User: The target is an SH3b domain-containing protein from Thiodictyon.

Target sequence: MKAIIMASLLVLTASAATYAGDDVCFGRVTGISDRYNPAKGSGFLALRAGPTPSATQLGELFQGDRVVVLKRRGGWLNIIADNQQQGWVSSKYISSSCK

Starting binder sequence: DKVEKILKFLKKLEKILSKKSPEEKAEILDKYLKKGAEEEEDESLKNIFKYMLKFFYKQVAKVKDEEDQELLFRAIIKIFTMKVIEEYKKEKKQ

Folding the sequences together gives this model.
Amino acid sequence: MKAIIMASLLVLTASAATYAGDDVCFGRVTGISDRYNPAKGSGFLALRAGPTPSATQLGELFQGDRVVVLKRRGGWLNIIADNQQQGWVSSKYISSSCK
Amino acid sequence: DKVEKILKFLKKLEKILSKKSPEEKAEILDKYLKKGAEEEEDESLKNIFKYMLKFFYKQVAKVKDEEDQELLFRAIIKIFTMKVIEEYKKEKKQ
């Protein structure tokens, strides 16, 4: 009885340490002009396929849009937007609770 | 491939969760993830279910804001999918 309980606790703690991934956190798009002008590249935050400015643009996010933040890579955040689009955005334009 | 089996499971689960309230989603996720974590015979698959279950409980305990909870549950399957794929890529590199 005691040996089974201790083995279970040991396995549980080891599994917890090994498989505890990065927490998600939440954010909002900030610092984006309310005036949409895609010809000037203003009024939206580009959602990109990778964490670089040269990565293919997959979509646009707008001031106040909410995001789930999955991961940081340098100055870029991997996010899921409220409409379920997924990609990378510049962290400069996300206000978040991430630490 | 164990990762492919999990990804198929997640697609099925996404359909089951469609149009459910956050409370209903939480009950369904607890049921299915716990079943996999306790009953799955393949140890590698069982460990993936344990990972997802632990991650799910951790987020539910940490996320207190109602709007954040709503966003979490709407995105929960995509979050699981991304986490599983990223773990697979790490293992493949090694």
């Amino acid at each position: 009885m005691k040996a089974i309980i201790m083995a279970s606790l040991l396995v549980l703690t080891a599994s917890a340490a090994t498989y505890a991934g990065d927490d998600v956190c939440f954010g909002r798009v900030t610092g984006i002009s309310d005036r949409y002008n895609p010809a000037k590249g203003s009024g939206f935050l580009a959602l990109r396929a990778g964490p670089t400015p040269s990565a293919t643009q997959l979509g646009e996010l707008f001031q106040g849009d909410r995001v789930v933040v999955l991961k940081r890579r340098g100055g870029w955040l991997n996010i899921i937007a409220d409409n379920q689009q997924q990609g990378w955005v510049s962290s400069k334009y996300i206000s978040s609770s991430c630490k | 491939d164990k990762v492919e089996k999990i990804l198929k499971f997640l697609k099925k689960l996404e359909k089951i969760l469609s149009k459910k309230s956050p409370e209903e989603k939480a009950e369904i996720l607890d049921k299915y993830l716990k079943k996999g974590a306790e009953e799955e015979e393949d140890e590698s698959l069982k460990n993936i279910f344990k990972y997802m279950l632990k991650f799910f409980y951790k987020q539910v305990a940490k996320v207190k804001d109602e709007e954040d909870q709503e966003l979490l549950f709407r995105a929960i399957i995509k979050i699981f999918t991304m986490k599983v794929i990223e773990e697979y890529k790490k293992e493949k590199k090694q």

Everything said here about structures and binding comes from computational predictions, not measurements.

Does the Lys58Asn/Gln59Arg design bind the target less well than the starting binder, our first reference?

Expert: Yes, it is predicted to bind far less well, and no reliable pose emerges. In the reference, both residues reach from helix 3 to the target's Asp23, Lys58 through a salt bridge and Gln59 through a hydrogen bond, with Gln59 also touching Val24. Disturbing that arrangement may be the cause, but the two mutations cannot be judged separately.

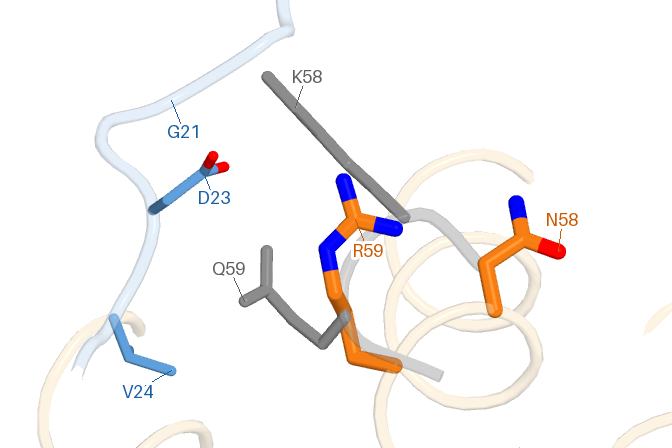
Lys58Asn/Gln59Arg on the reference pose near target Gly21, Asp23 and Val24, with old side chains gray, new ones orange and target residues blue. The close-ups each come from a single predicted structure, whose polar contacts are dashed; only those that persist from model to model count as bonds in the text.

User: Would Leu72Val leave the binder binding any differently from the reference?

Expert: Yes, far more weakly in the prediction, which finds no dependable placement. Leu72, in helix 4, rests against the target's Phe26. Valine is also hydrophobic, but it is shorter and branches next to the backbone, so it probably cannot meet the ring as leucine does.

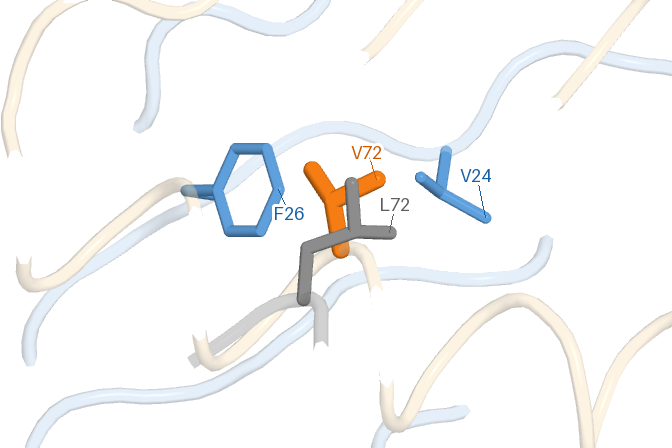
Leu72Val on the reference pose, with target Val24 and Phe26.

User: Suppose Asp68Ser/Met82His were present. Would this become a poorer binder?

Expert: Yes, a much poorer one is predicted, with no trustworthy pose. Along helix 4, Asp68 forms a salt bridge with the target's Arg66 and touches Phe26, while Met82 meets Leu70. Serine gives up the charge and histidine replaces a flexible chain with a polar ring. Either could be responsible.

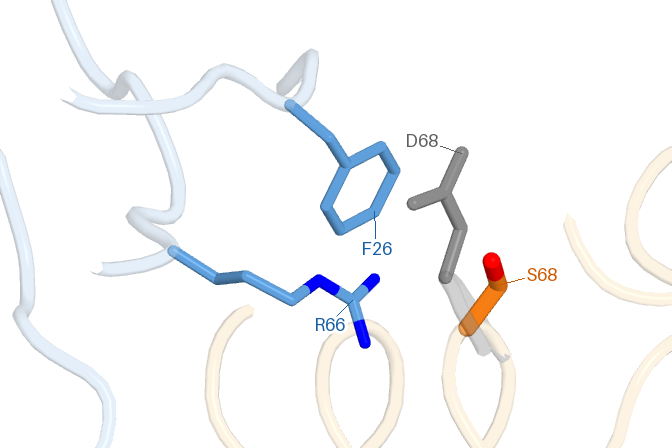
Asp68Ser on the reference pose, with target Phe26 and Arg66.

User: Give a verdict on Met82Lys: tighter, looser or the same binding?

Expert: About the same, as modelled. Lysine lies against the target's Leu70 just as methionine does, so its long hydrocarbon stem seems an adequate substitute. The starting binder remains the reference.

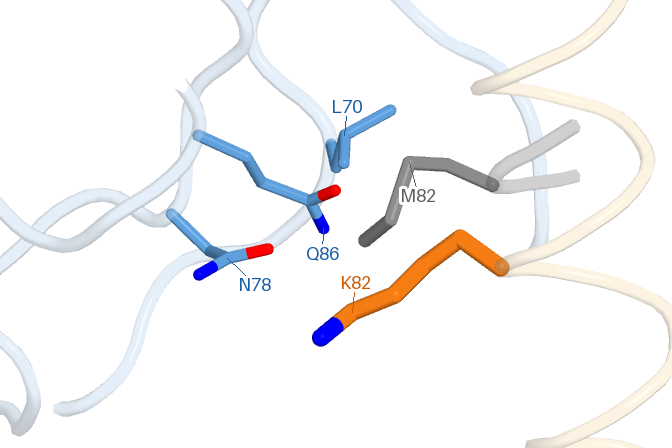
Met82Lys with target Leu70, Asn78 and Gln86.

User: Does Val63Ala/Leu72Ser bind less well than the reference?

Expert: Yes, predicted binding is far weaker, and the complex cannot be placed with confidence. Val63, in the loop before helix 4, and Leu72 both touch the target's Phe26. Shrinking both probably strips hydrophobic cover from that ring. Given Leu72Val, the serine might suffice, though this pair does not show it.

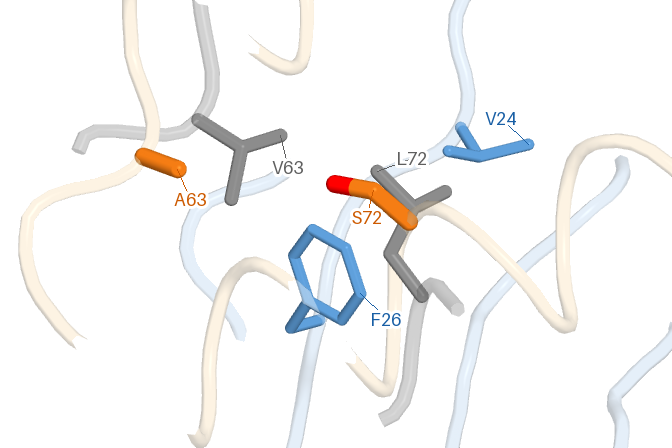
Val63Ala/Leu72Ser on the reference pose, with target Val24 and Phe26.

User: Would Lys54Trp change how the binder binds?

Expert: No, essentially no change is predicted. Lys54, in helix 3, has no consistent contact with the target, whereas tryptophan reaches the target's Leu12 and Tyr19. The added hydrophobic contact brings no evident gain, and the mutation is not kept.

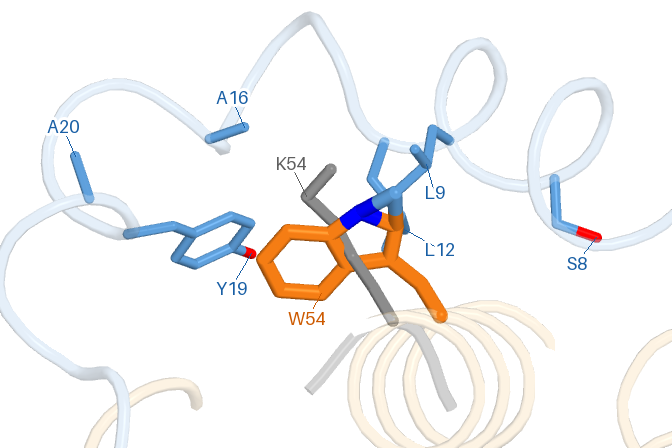
Lys54Trp with nearby target residues, including Leu12, Ala16 and Tyr19.

User: With Arg74Lys/Lys78Val, would this be a poorer binder?

Expert: No, a better one by prediction, and it becomes the reference. Both positions are in helix 4. Lys74 keeps arginine's salt bridge to the target's Asp82, adds a hydrogen bond to that residue's backbone, and both touches Gln84 and bonds to it through its own backbone. Val78 retains the Gln84 contact and adds Ile80, plausibly a good partner for a compact hydrophobic side chain.

The pose shifts too: the binder's Glu14 bonds to target Gln84, and its Phe55 and Gln59 reach Asp22, while Gln59 and Ile79 leave Val24. Neither mutation can take sole credit.

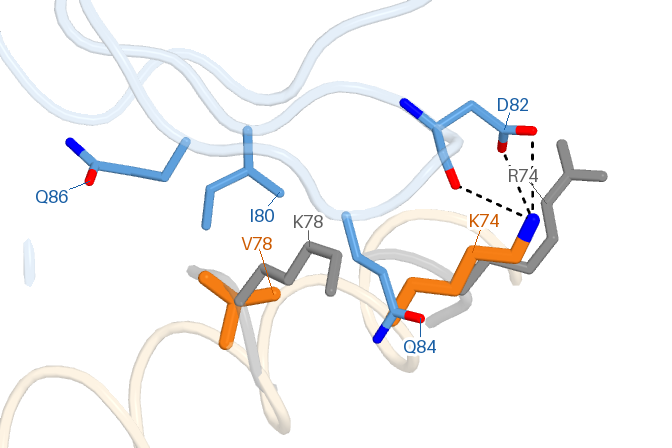
Arg74Lys/Lys78Val with target Ile80, Asp82, Gln84 and Gln86.

User: Is binding with Lys58Met tighter, looser or the same?

Expert: Looser, according to the prediction. In the new reference, Lys58 only grazes the target's Asp22 and Asp23. Methionine settles against Asp22 in a shifted pose, but it is neutral. A positive charge near these acidic residues may help even without close contact.

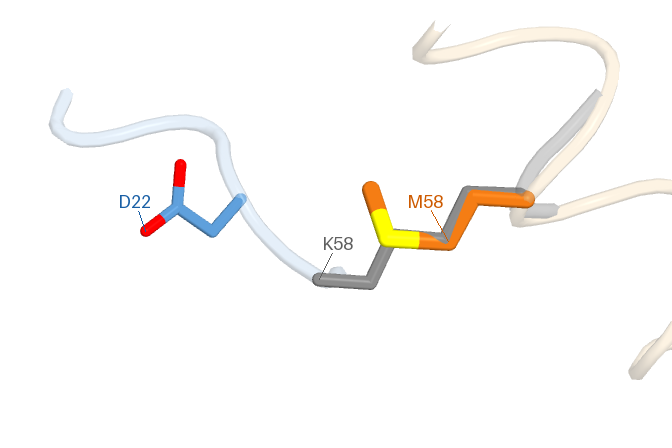
Lys58Met with target Asp22, the old binder overlaid on the new pose.

User: Does Lys62Arg bind less well than the reference?

Expert: No, it is predicted to bind better and is carried forward. In helix 3, arginine preserves lysine's salt bridge to the target's Asp23, lies against that residue and hydrogen-bonds to the Val24 backbone. Its broad guanidinium group can serve several partners at once. That may outweigh what the shifted pose loses: the Phe55 and Gln59 contacts with target Asp22, and Lys74's bond to the Asp82 backbone.

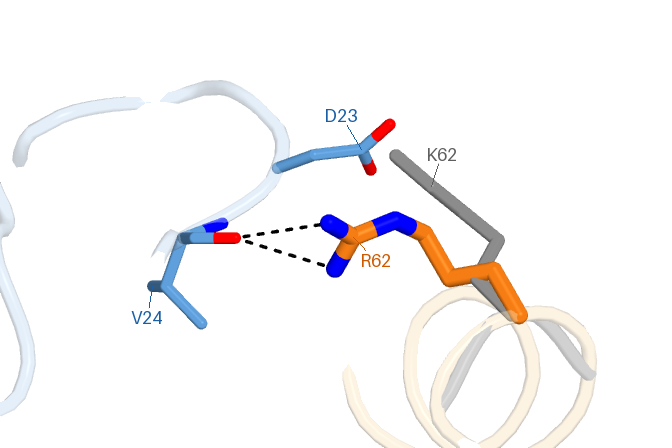
Lys62Arg with target Asp23 and Val24, the old binder overlaid on the new pose.

User: Would Val63Tyr make any difference to binding?

Expert: Yes, the computed binding is much weaker, with no convincing pose. The binder's Val63 sits against the target's Phe26. Although aromatic rings can pair well, tyrosine is probably too bulky for this loop position.

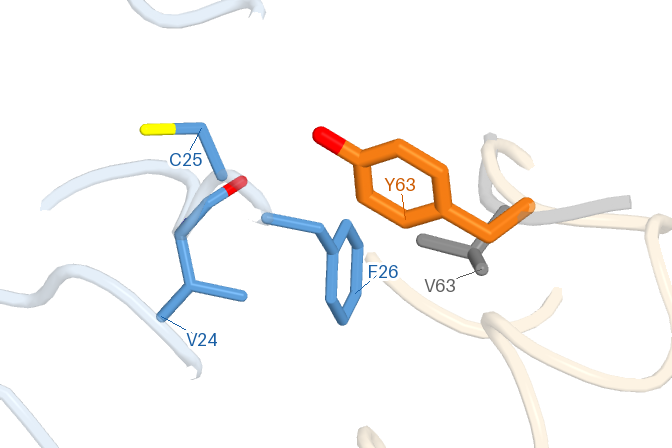
Val63Tyr on the reference pose, with target Val24, Cys25 and Phe26.

User: Suppose the binder carried Arg62Glu/Ala75Val. Would it be poorer?

Expert: Yes, far poorer in the prediction, and its placement is uncertain. Glutamate puts a negative charge where Arg62 pairs with the target's Asp23. Valine adds bulk where Ala75, in helix 4, fits against the target's Val68 and Ile80. Repulsion and crowding are both plausible, and this design cannot distinguish them.

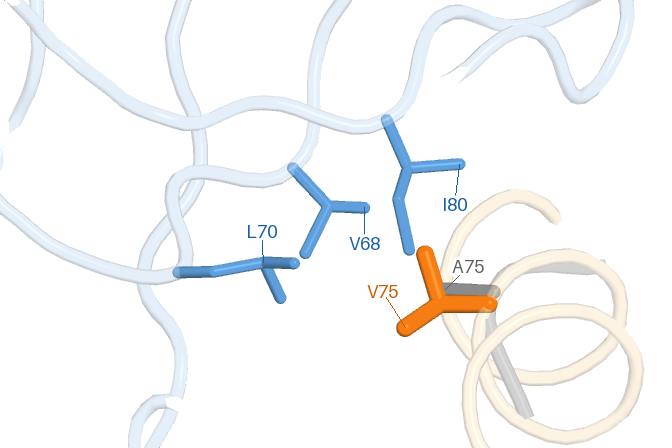
Ala75Val on the reference pose, with target Val68, Leu70 and Ile80.

User: What is the verdict on Glu14Lys/Leu72Pro: tighter, looser or the same?

Expert: Much looser, as predicted, and in a different pose. Position 14, in helix 1, trades its hydrogen bond with the target's Gln84 for one with Ser15. Pro72 loses leucine's hold on Phe26 and finds no steady replacement. Proline also tends to disrupt helices, which makes it the likelier cause.

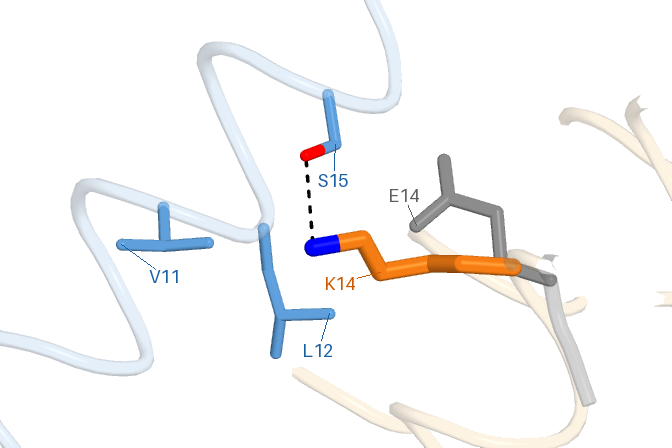
Glu14Lys with target Val11, Leu12 and Ser15, the old binder overlaid on the new pose.

User: Does Glu14Lys alone bind less well than the reference?

Expert: No, it is expected to bind about as well, and it is not kept. Lysine still hydrogen-bonds to the target's Gln84, whose amide can partner either a donor or an acceptor, and also leans on it. As the pose shifts, the binder's Lys74 adds contact with Asp82 and its Met82 with Tyr19. This points to proline as the previous design's problem.

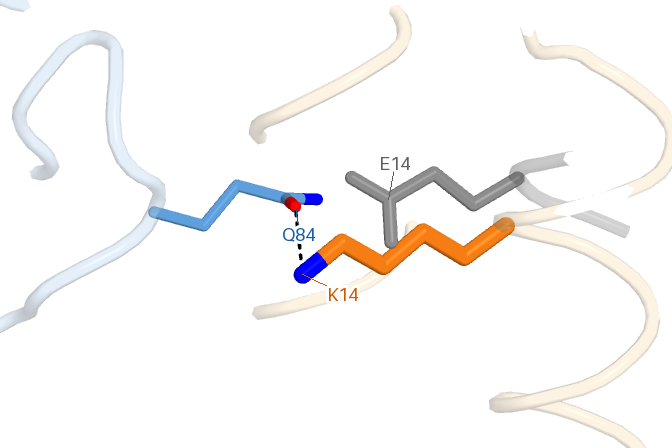
Glu14Lys with target Gln84.

User: Would the binder bind any differently with Leu72Tyr?

Expert: Yes, far more weakly by prediction, with no credible pose. Valine, serine, proline and now tyrosine at position 72 all appear in much weaker designs. The fit against the target's Phe26 seems to depend on leucine's size and shape, though leucine may also support the binder's own fold.

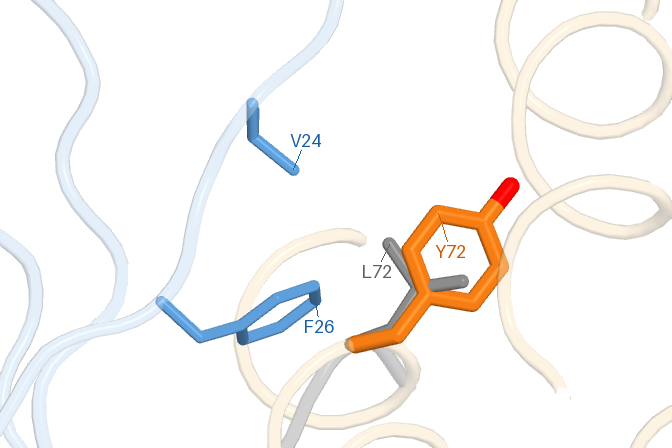
Leu72Tyr on the reference pose, with target Val24 and Phe26.

User: Would Gln59Met make it a poorer binder?

Expert: Yes, a poorer one is predicted. Methionine gives up glutamine's hydrogen bond to the target's Asp23 and touches Val24 and Phe26 instead. In the shifted pose, the binder's Arg62 lies less closely against Asp23, while its Glu67 gains a salt bridge with Arg28. The new contacts apparently do not repay the weakened hold on Asp23.

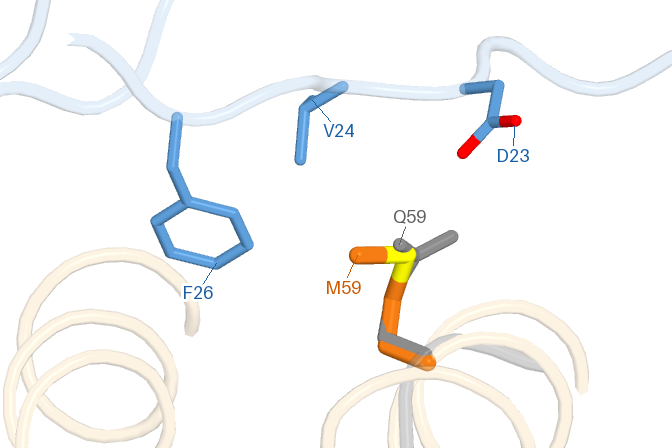
Gln59Met with target Asp23, Val24 and Phe26, the old binder overlaid on the new pose.

User: And Ala75Val by itself: tighter, looser or the same?

Expert: Far looser in the model. Valine still touches the target's Val68 and Ile80, but the pose shifts, parting the binder's Leu72 from Phe26 and its Ile79 from Ile80. Gln59 and Glu67 gain polar contacts with the target without rescuing the design. The extra bulk probably wedges helix 4 away, and it could alone account for the Arg62Glu/Ala75Val result.

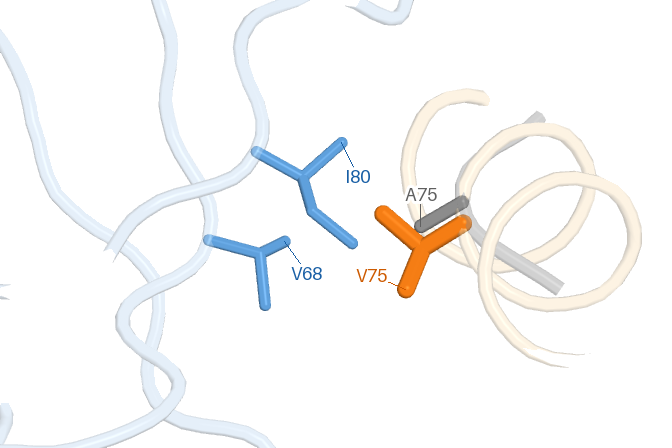
Ala75Val with target Val68 and Ile80, the old binder overlaid on the new pose.

User: Does Asn47Asp/Lys83Glu bind less well than the reference?

Expert: No, it is predicted to bind better and becomes the reference. Neither old residue has a steady target contact in the preceding reference. Glu83, in helix 4, now lies along the target's Ala17, Thr18 and Tyr19 and hydrogen-bonds to the backbone of Thr18, Tyr19 and Ala20. A carboxylate suits exposed backbone NH groups, which lysine cannot accept bonds from.

Asp47, in helix 3, just brushes target Thr13 and Ser15, and the shifted pose brings the binder's Tyr51 against Ser15 and Ala16. The contacts suggest Glu83 matters more, but it is not tested alone.

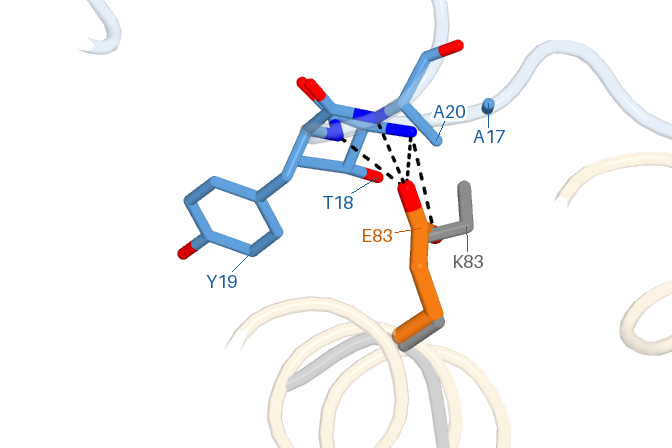
Lys83Glu with target Ala17, Thr18, Tyr19 and Ala20, the old binder overlaid on the new pose.

User: Would Asp47Glu/Asp68Asn alter binding?

Expert: Yes, it is predicted to be much weaker. Asn68 still touches the target's Phe26, but the salt bridge with Arg66 becomes a neutral hydrogen bond. Glu47 has no steady target contact, the binder's Tyr51 loses Ser15, and its Lys58 loosens from Asp23. Both designs that remove Asp68's charge fare badly, suggesting it matters, although each carries a second mutation.

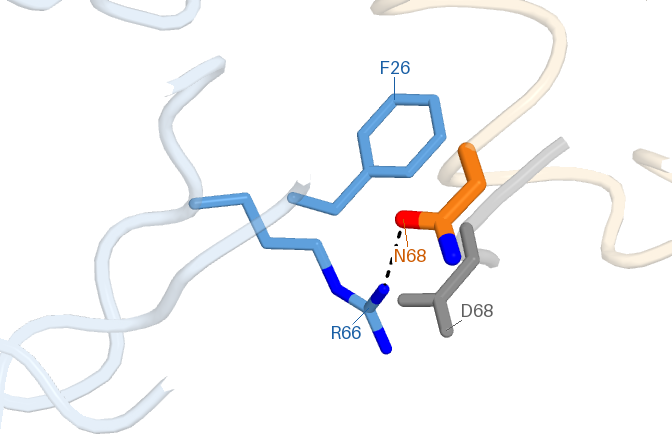
Asp68Asn with target Phe26 and Arg66.

User: Suppose Phe49Tyr/Asp65Ser were present. Would the binder be poorer?

Expert: Yes, poorer as computed. Neither position 49 in helix 3 nor position 65 in the following loop contacts the target steadily, before or after. The binder's Tyr51 loses its bond to the Ser15 backbone, while Glu14 and Glu67 gain target contacts. These changes do not clearly explain the decline.

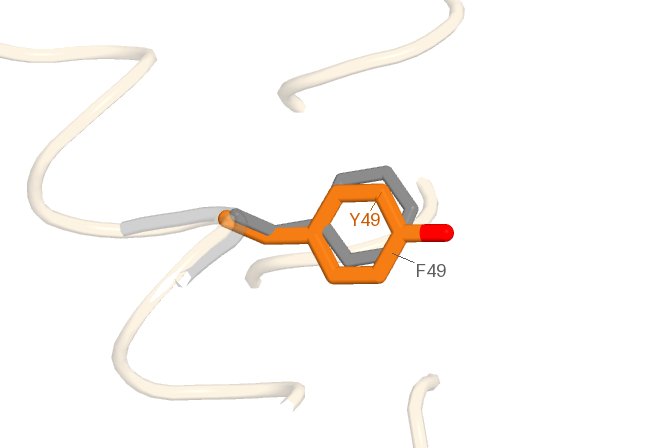
Phe49Tyr, with the old binder overlaid on the new pose and no target residue near enough to draw.

User: Which design is best overall?

Expert: The one carrying Asn47Asp/Lys62Arg/Arg74Lys/Lys78Val/Lys83Glu. It is predicted to bind far better than the start, with a confidently modelled interface.

Final binder sequence: DKVEKILKFLKKLEKILSKKSPEEKAEILDKYLKKGAEEEEDESLKDIFKYMLKFFYKQVARVKDEEDQELLFKAIIVIFTMEVIEEYKKEKKQ

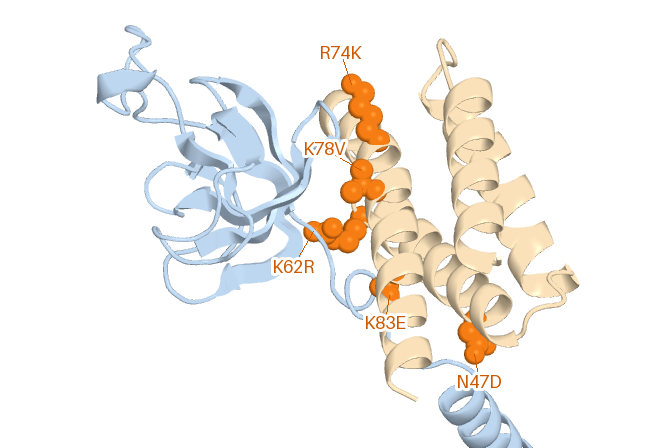
The whole final complex, with the target pale blue, the binder pale orange and side chains that differ from the start as orange spheres.

User: What does this target want from a binder?

Expert: The predictions favor a closely fitted hydrophobic core. The binder's Val63 and Leu72 cover the target's Phe26, Leu71 spans Phe26 and the strand from Arg66 to Val68, and the small Ala75 sits against Val68 and Ile80. Val78 and Ile79 extend this surface over Ile80 and Leu70.

Around that core, they favor matched polar groups: Lys58, Gln59 and Arg62 for the target's Asp23, acidic Glu67 and Asp68 for Arg66, and Lys74 for Asp82. The binder's Tyr51 and Glu83 hydrogen-bond to the target's backbone between Ser15 and Ala20. Some of these preferences rest on paired mutations or on contacts alone. Binder positions 14, 54 and 82 tolerate the single substitutions tried, without gain.

The predictions argue against replacing Leu72, adding bulk at 63 or 75, swapping Lys58 or Gln59 for a hydrophobic side chain and, less certainly, removing the negative charge at 68.